# Shaping an antibody against a HicA family toxin

The target is a HicA family toxin from a type II toxin-antitoxin system of a Chloroflexota bacterium. The site is mostly helical, with neighbouring loops.

Target sequence: MTLRSRYQRTLERIFARPTASDIRWAEVISLMRALDVEISEGSGSRVRFRRDTISAIVHRRHPRPVLSQPAVRTVANFFNDIGVSP

Starting antibody Fv: VH: QVQLQESGPGLVKPSETLSVTCTVSGGSYSRGIIIYGWIRQPPGKGLEWIGSIDSNGHTSYNPSLKSRVTISVDTSKNQFSLKLSSVTAADTAVYYCARSTLKYDRRTRRFDGIYFQHWGQGTLVTVSS VL: DIQMTQSPSTLSASVGDSVTITCRASQSISNFLAWYQQKPGKAPKLLIYKASTLQSGVPSRFSGSGSGTEFTLTISSLQPDDFATYYCQQDSSDYITFGQGTKLEIK

Here is the predicted structure of the unmutated complex.
Amino acid sequence: MTLRSRYQRTLERIFARPTASDIRWAEVISLMRALDVEISEGSGSRVRFRRDTISAIVHRRHPRPVLSQPAVRTVANFFNDIGVSP
Amino acid sequence: QVQLQESGPGLVKPSETLSVTCTVSGGSYSRGIIIYGWIRQPPGKGLEWIGSIDSNGHTSYNPSLKSRVTISVDTSKNQFSLKLSSVTAADTAVYYCARSTLKYDRRTRRFDGIYFQHWGQGTLVTVSS
Amino acid sequence: DIQMTQSPSTLSASVGDSVTITCRASQSISNFLAWYQQKPGKAPKLLIYKASTLQSGVPSRFSGSGSGTEFTLTISSLQPDDFATYYCQQDSSDYITFGQGTKLEIK
Repeated sequence: MTLRSRYQRTLERIFARPTASDIRWAEVISLMRALDVEISEGSGSRVRFRRDTISAIVHRRHPRPVLSQPAVRTVANFFNDIGVSP
Repeated sequence: QVQLQESGPGLVKPSETLSVTCTVSGGSYSRGIIIYGWIRQPPGKGLEWIGSIDSNGHTSYNPSLKSRVTISVDTSKNQFSLKLSSVTAADTAVYYCARSTLKYDRRTRRFDGIYFQHWGQGTLVTVSS
Repeated sequence: DIQMTQSPSTLSASVGDSVTITCRASQSISNFLAWYQQKPGKAPKLLIYKASTLQSGVPSRFSGSGSGTEFTLTISSLQPDDFATYYCQQDSSDYITFGQGTKLEIK
């Protein structure tokens, strides 16, 4: 499988039902950069994603490398709001 | 302004491991997912893709070489490396490192292909006793 | 396994000619195809990606077309700088492959 296909699968899995439990934080950050999304870190565990007037806040669970299922759904909703879906 | 430079020994003995390192400079910020690749070219012959790696360490290898190839990344040094084990004279080639930026296309709802926009100058590695 | 076959292997032409190089895939690759130019002793240079999109800084006399299994690179009004070897490359599904190359020589 090519790396293009890997990231395409990761995008699809973010929208999957039931909600995926193995989405890695590093891959989400890579996707956000690919989508021209502004990433800023707030106090505590909060990470803000923003594009234009649309934003979302996701809590990062250090040192865990994967997102919680609620965080995956928040990212999926954010992608939908900025016009990104598989 | 992205620059890639290969380095490593130019001569490797048969049965040993070929090792080349690519140092990346310039282009500190990039839109898209950054993909690094290794491509080789035997003298007078065509291009052969060896494998690719992203900044997170995910790899994809040419199936004909997969059993002998390891590609790794060290983001702290802005370097990625190729190791090819058990070499023979058939592995004599110019080894290129290259870089692609994988982009998402909202129209097709797919990532575009991996296409290498930036290449190092290449380094000849000769396998000889 | 997606095999990329270029034709012709060698092409002779004169300055001012227009030439076409063909790349055929063993199965559909949609538009996931690139063209590269390589001169002796130098690294390849990306000319065209997504089958038909011209890379920035590449002269407009270069054009690409095709989708699925058959692709062409056309060079109109050949210049001395265009005599080189050309490679196609795919990234559709399993792994990246290059065509075997087409050498464009001065007649």

Antibody residues are marked HC (heavy chain) or LC (light chain) and numbered sequentially along each chain; unmarked residues belong to the target. Every structure and outcome here is a computer prediction, with no laboratory measurement behind it. Each variant is compared with the incumbent, the best design so far.

## 1. HC F111Y

Problem: What does adding a hydroxyl in CDR-H3 with HC F111Y do?

Solution: It is predicted to diminish binding sharply. The phenylalanine lies against Y7, Q8 and L31, whereas the variant cannot be placed reliably. This largely nonpolar patch probably accommodates a hydroxyl poorly.

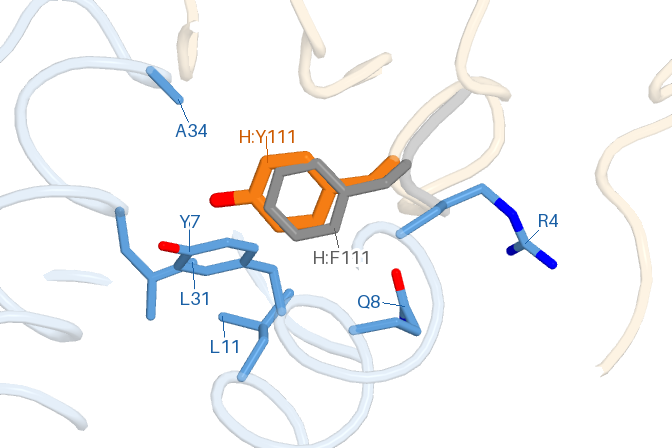
HC F111Y, with the old side chain gray, the new one orange, and target residues including Y7, Q8 and L31 blue. In every panel, a dashed line is a polar contact in that particular model; the discussion ignores those that don't recur across predictions.

## 2. HC G32R/F111E

Problem: How do the two new charges of HC G32R/F111E fare?

Solution: The variant is a far poorer predicted binder, with no dependable pose. The glycine only grazes R33 and A34. Replacing the ring beside Y7 and L31 with a carboxylate is plausibly costly, but neither mutation is tested alone.

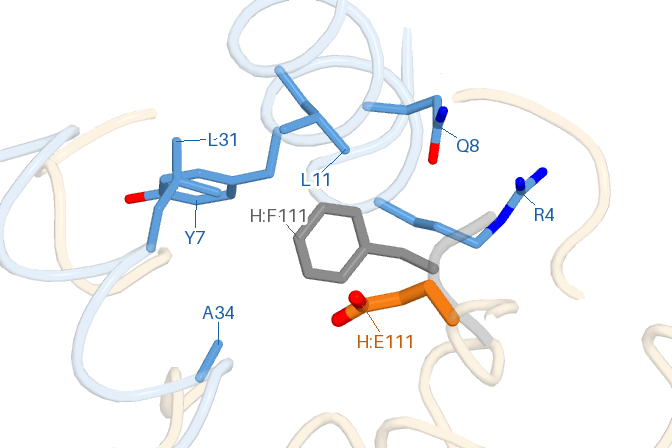
HC F111E overlaid near Y7, Q8 and L31.

## 3. HC Y104T

Problem: What follows when HC Y104T trades a ring for a small polar group?

Solution: Predicted binding diminishes greatly, and the pose becomes uncertain. The tyrosine touches L11, L35 and V84 and hydrogen-bonds to the S85 backbone. Threonine keeps a hydroxyl but probably lacks the reach and surface for either job.

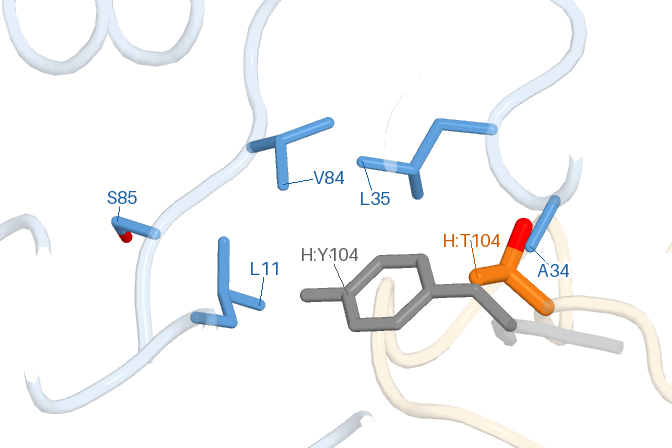
HC Y104T with L11, L35, V84 and S85.

## 4. HC H58I

Problem: How does the hydrophobic mutation HC H58I suit CDR-H2?

Solution: It is predicted to boost binding, and the variant becomes the incumbent. Histidine contacts R6 and hydrogen-bonds to E27; isoleucine nestles against L3, R6 and A26. This nonpolar fit may outweigh losing that bond, the packing of HC I114, and the salt bridge from LC D91 to R4. The HC G32 backbone also gains a hydrogen bond to D36.

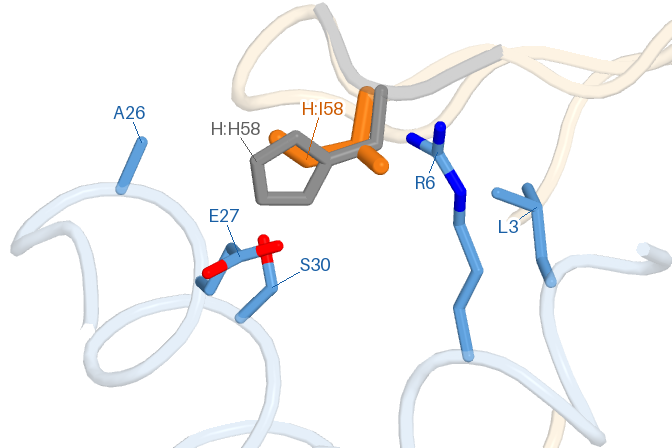
HC H58I overlaid near L3, R6, A26 and E27.

## 5. HC R106I

Problem: What happens when HC R106I removes a positive charge?

Solution: The result is a poorer predicted binder. The arginine sits near the like-charged R51 but also hydrogen-bonds to the I82 backbone, while isoleucine merely brushes G83. That bond may be worth more than relief from repulsion.

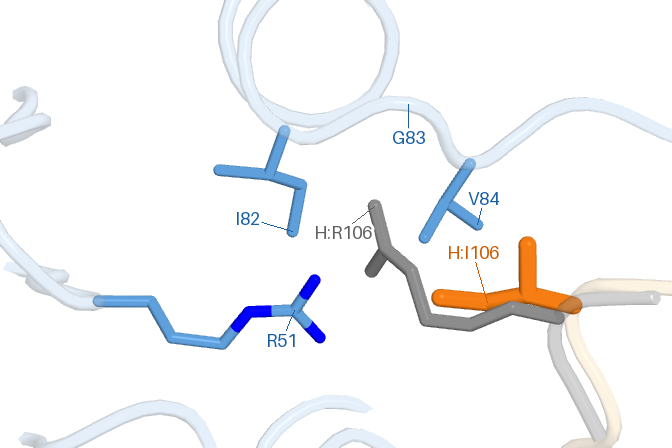
HC R106I with R51, I82 and G83.

## 6. HC N56H

Problem: Does swapping an amide for an imidazole in HC N56H matter?

Solution: Predicted binding is about unchanged, so the incumbent stays. A hydrogen bond to S30 gives way to packing against R33, with a few other contacts shifting, apparently an even trade.

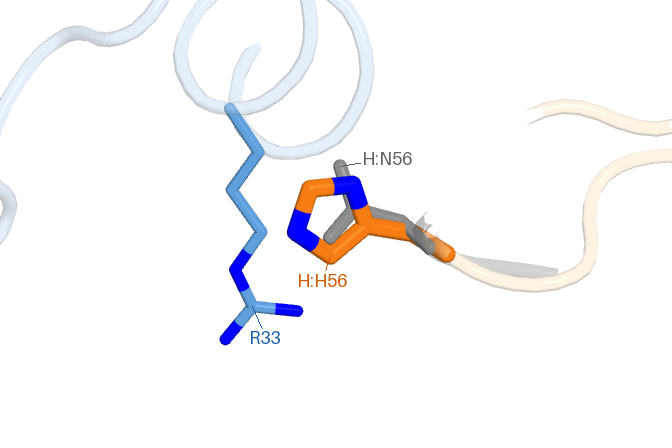
HC N56H overlaid beside R33.

## 7. HC L102T

Problem: What does a smaller, more polar side chain do in HC L102T?

Solution: It leaves predicted binding roughly level and is not kept. Leucine touches R4 and Y7, threonine only Y7, suggesting that this particular R4 contact is dispensable.

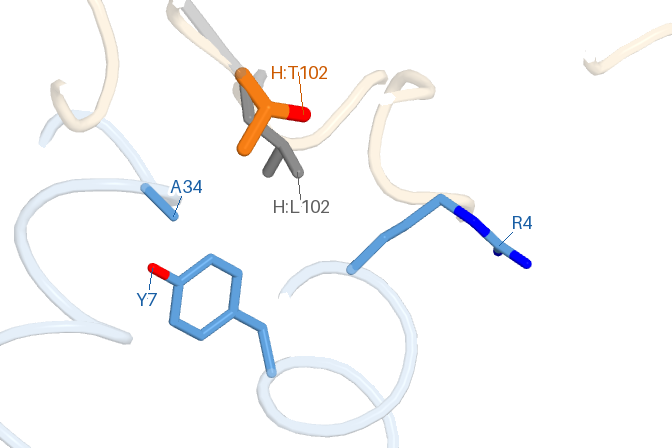
HC L102T with R4, Y7 and A34.

## 8. HC G32I/D112Y

Problem: How does the added bulk of HC G32I/D112Y play out?

Solution: The pair is predicted to diminish binding. Isoleucine loses glycine's backbone hydrogen bond to D36, and tyrosine, like the aspartate before it, scarcely reaches R4. HC R109 also loses its bond to S85. Either mutation could be responsible.

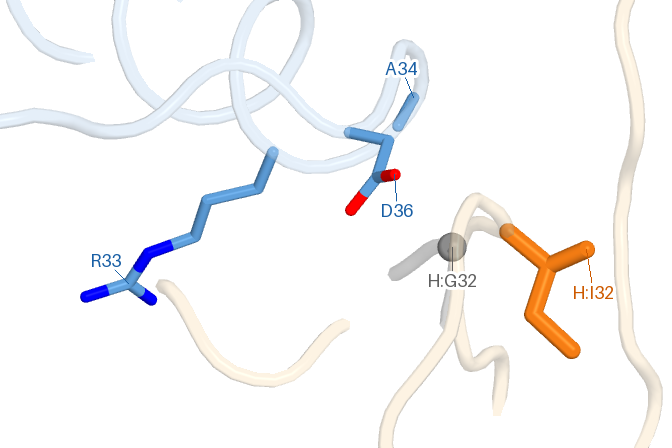
HC G32I with R33, A34 and D36.

## 9. HC G32Y/I58V

Problem: What if HC G32Y/I58V enlarges one residue and trims another?

Solution: This is a poorer predicted binder. Tyrosine gives up the D36 bond without finding a lasting contact, and valine keeps L3 but loses R6 and A26. Both losses may contribute.

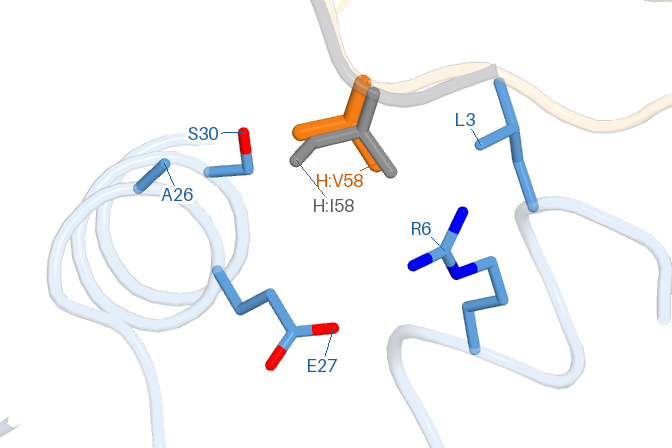
HC I58V with L3, R6 and A26.

## 10. HC K103R

Problem: Does HC K103R, which preserves the charge, make a difference?

Solution: It gives a better predicted binder and a new incumbent. Lysine only skims A34, whereas arginine forms a salt bridge with D36. Its longer reach and forked guanidinium group probably suit that carboxylate.

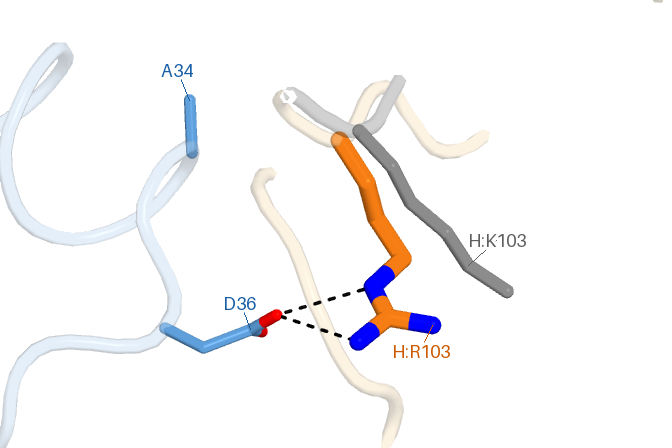
HC K103R with A34 and D36.

## 11. HC D112V

Problem: What comes of replacing an acid with a branched hydrocarbon in HC D112V?

Solution: Predicted binding diminishes. Both residues hardly touch R4, and LC D91 even regains its salt bridge to it, so the contacts do not explain the result.

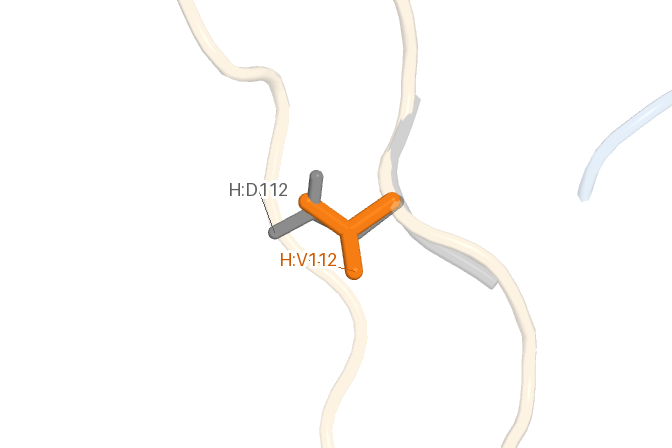
HC D112V, with no target residue close enough to draw.

## 12. HC S60R/LC F32G

Problem: How does mutating both chains, as HC S60R/LC F32G, turn out?

Solution: The variant is a poorer predicted binder, and its pose shifts. Serine hydrogen-bonds to the M1 backbone and touches T2 and L3; arginine retains only L3. Glycine removes the ring resting on R4. New contacts with A34, R51 and D52 apparently fail to compensate, though the two mutations' effects cannot be separated.

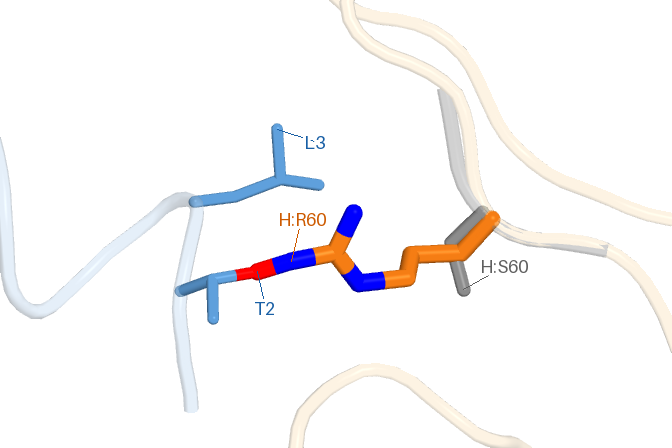
HC S60R overlaid near T2 and L3.

## 13. HC D54L

Problem: What does HC D54L do by making a polar position nonpolar?

Solution: It is predicted to diminish binding severely. The aspartate hydrogen-bonds to Y7 and S30, and with leucine no trustworthy pose emerges. The likely reason is that leucine, though similarly shaped, cannot partner those hydroxyls.

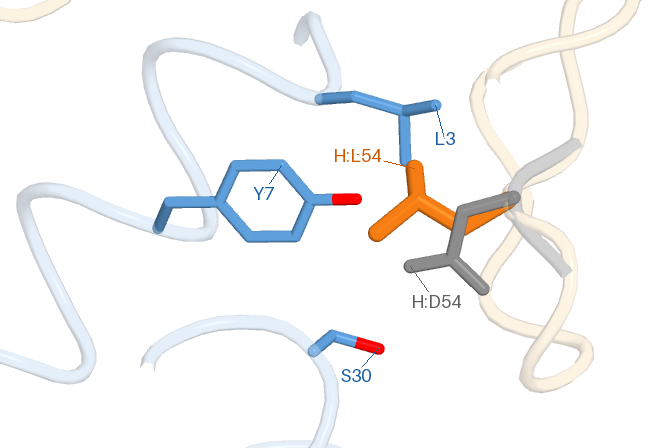
HC D54L overlaid near L3, Y7 and S30.

## 14. HC S55V/D112S

Problem: What results when HC S55V/D112S removes one serine and introduces another?

Solution: The pair is predicted to boost binding and joins the incumbent. Before and after, HC position 55 has no stable target contact and HC position 112 only grazes R4. Elsewhere, HC R106 gains a salt bridge to D52 and packing against V84, and HC F111 reaches L11. The benefit is probably indirect and cannot be assigned to either mutation.

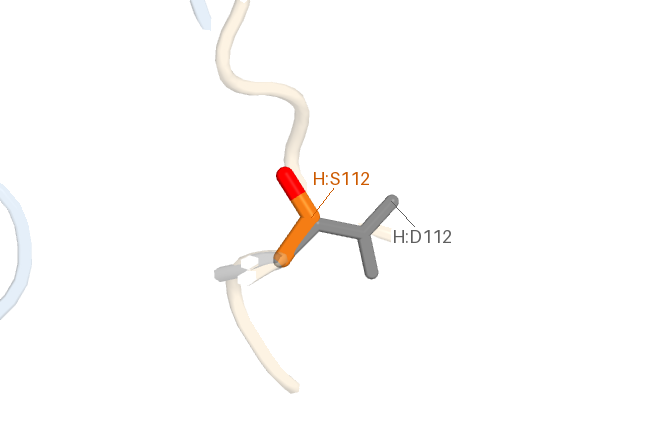
HC D112S, with no target residue close enough to draw.

## 15. HC T108E

Problem: How does CDR-H3 respond to the extra acid of HC T108E?

Solution: Predicted binding holds about steady, and the incumbent remains. Neither side chain consistently meets the target, which may explain the indifference.

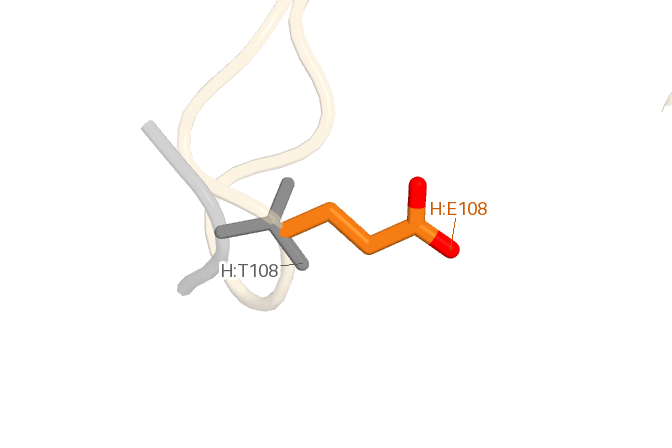
HC T108E, with no target residue close enough to draw.

## 16. LC S93N

Problem: What does the amide of LC S93N bring to CDR-L3?

Solution: The variant is a comparable predicted binder and is not adopted. Serine brushes T2 and S5, asparagine R4 and S5, so neither seems to contribute much.

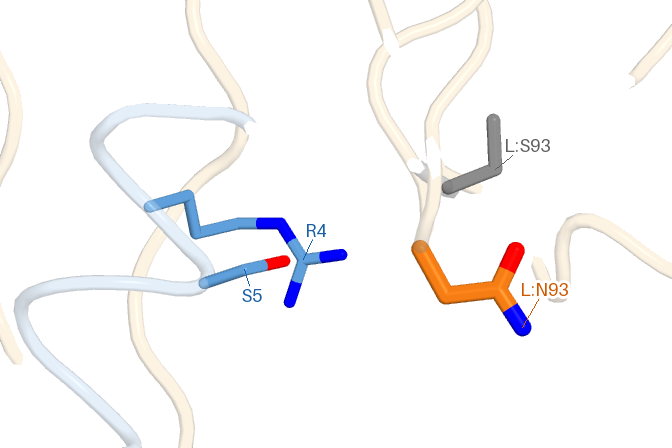
LC S93N with R4 and S5.

## What this target wants

The best design carries HC S55V/H58I/K103R/D112S and is a far better predicted binder than the start.

Final sequence: VH: QVQLQESGPGLVKPSETLSVTCTVSGGSYSRGIIIYGWIRQPPGKGLEWIGSIDVNGITSYNPSLKSRVTISVDTSKNQFSLKLSSVTAADTAVYYCARSTLRYDRRTRRFSGIYFQHWGQGTLVTVSS VL: DIQMTQSPSTLSASVGDSVTITCRASQSISNFLAWYQQKPGKAPKLLIYKASTLQSGVPSRFSGSGSGTEFTLTISSLQPDDFATYYCQQDSSDYITFGQGTKLEIK

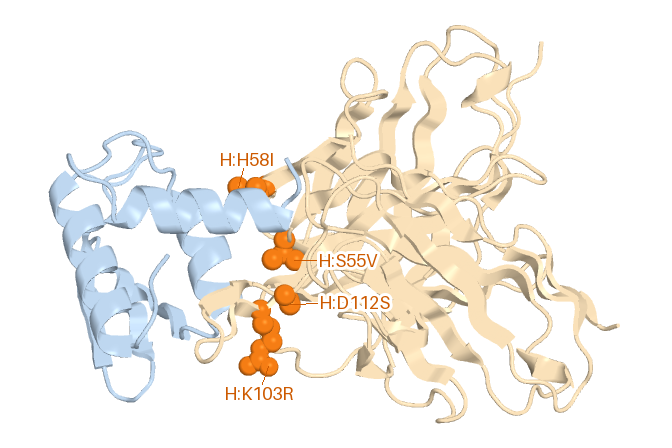
The whole final complex, with the target pale blue, the binder pale orange, and side chains that differ from the start as orange spheres.

The predictions favor two aromatic anchors: phenylalanine at HC 111 against Y7, L11 and L31, and tyrosine at HC 104 against L35 and V84. They also favor aspartate at HC 54 for the hydroxyls of Y7 and S30, and isoleucine at HC 58 for the patch around L3 and A26. Arginines suit HC 103, pairing with D36, and HC 106, reaching D52 and the I82 backbone. HC S60, LC F32, LC D91 and LC D94 hold the target's N-terminus.

The predictions most strongly disfavor adding polarity at HC 111, shrinking HC 104 to threonine, or putting leucine at HC 54. Valine at HC 112 is also unfavorable. On the less certain evidence of paired mutations, they favor keeping glycine at HC 32, serine at HC 60 and the ring at LC 32, and combining valine at HC 55 with serine at HC 112.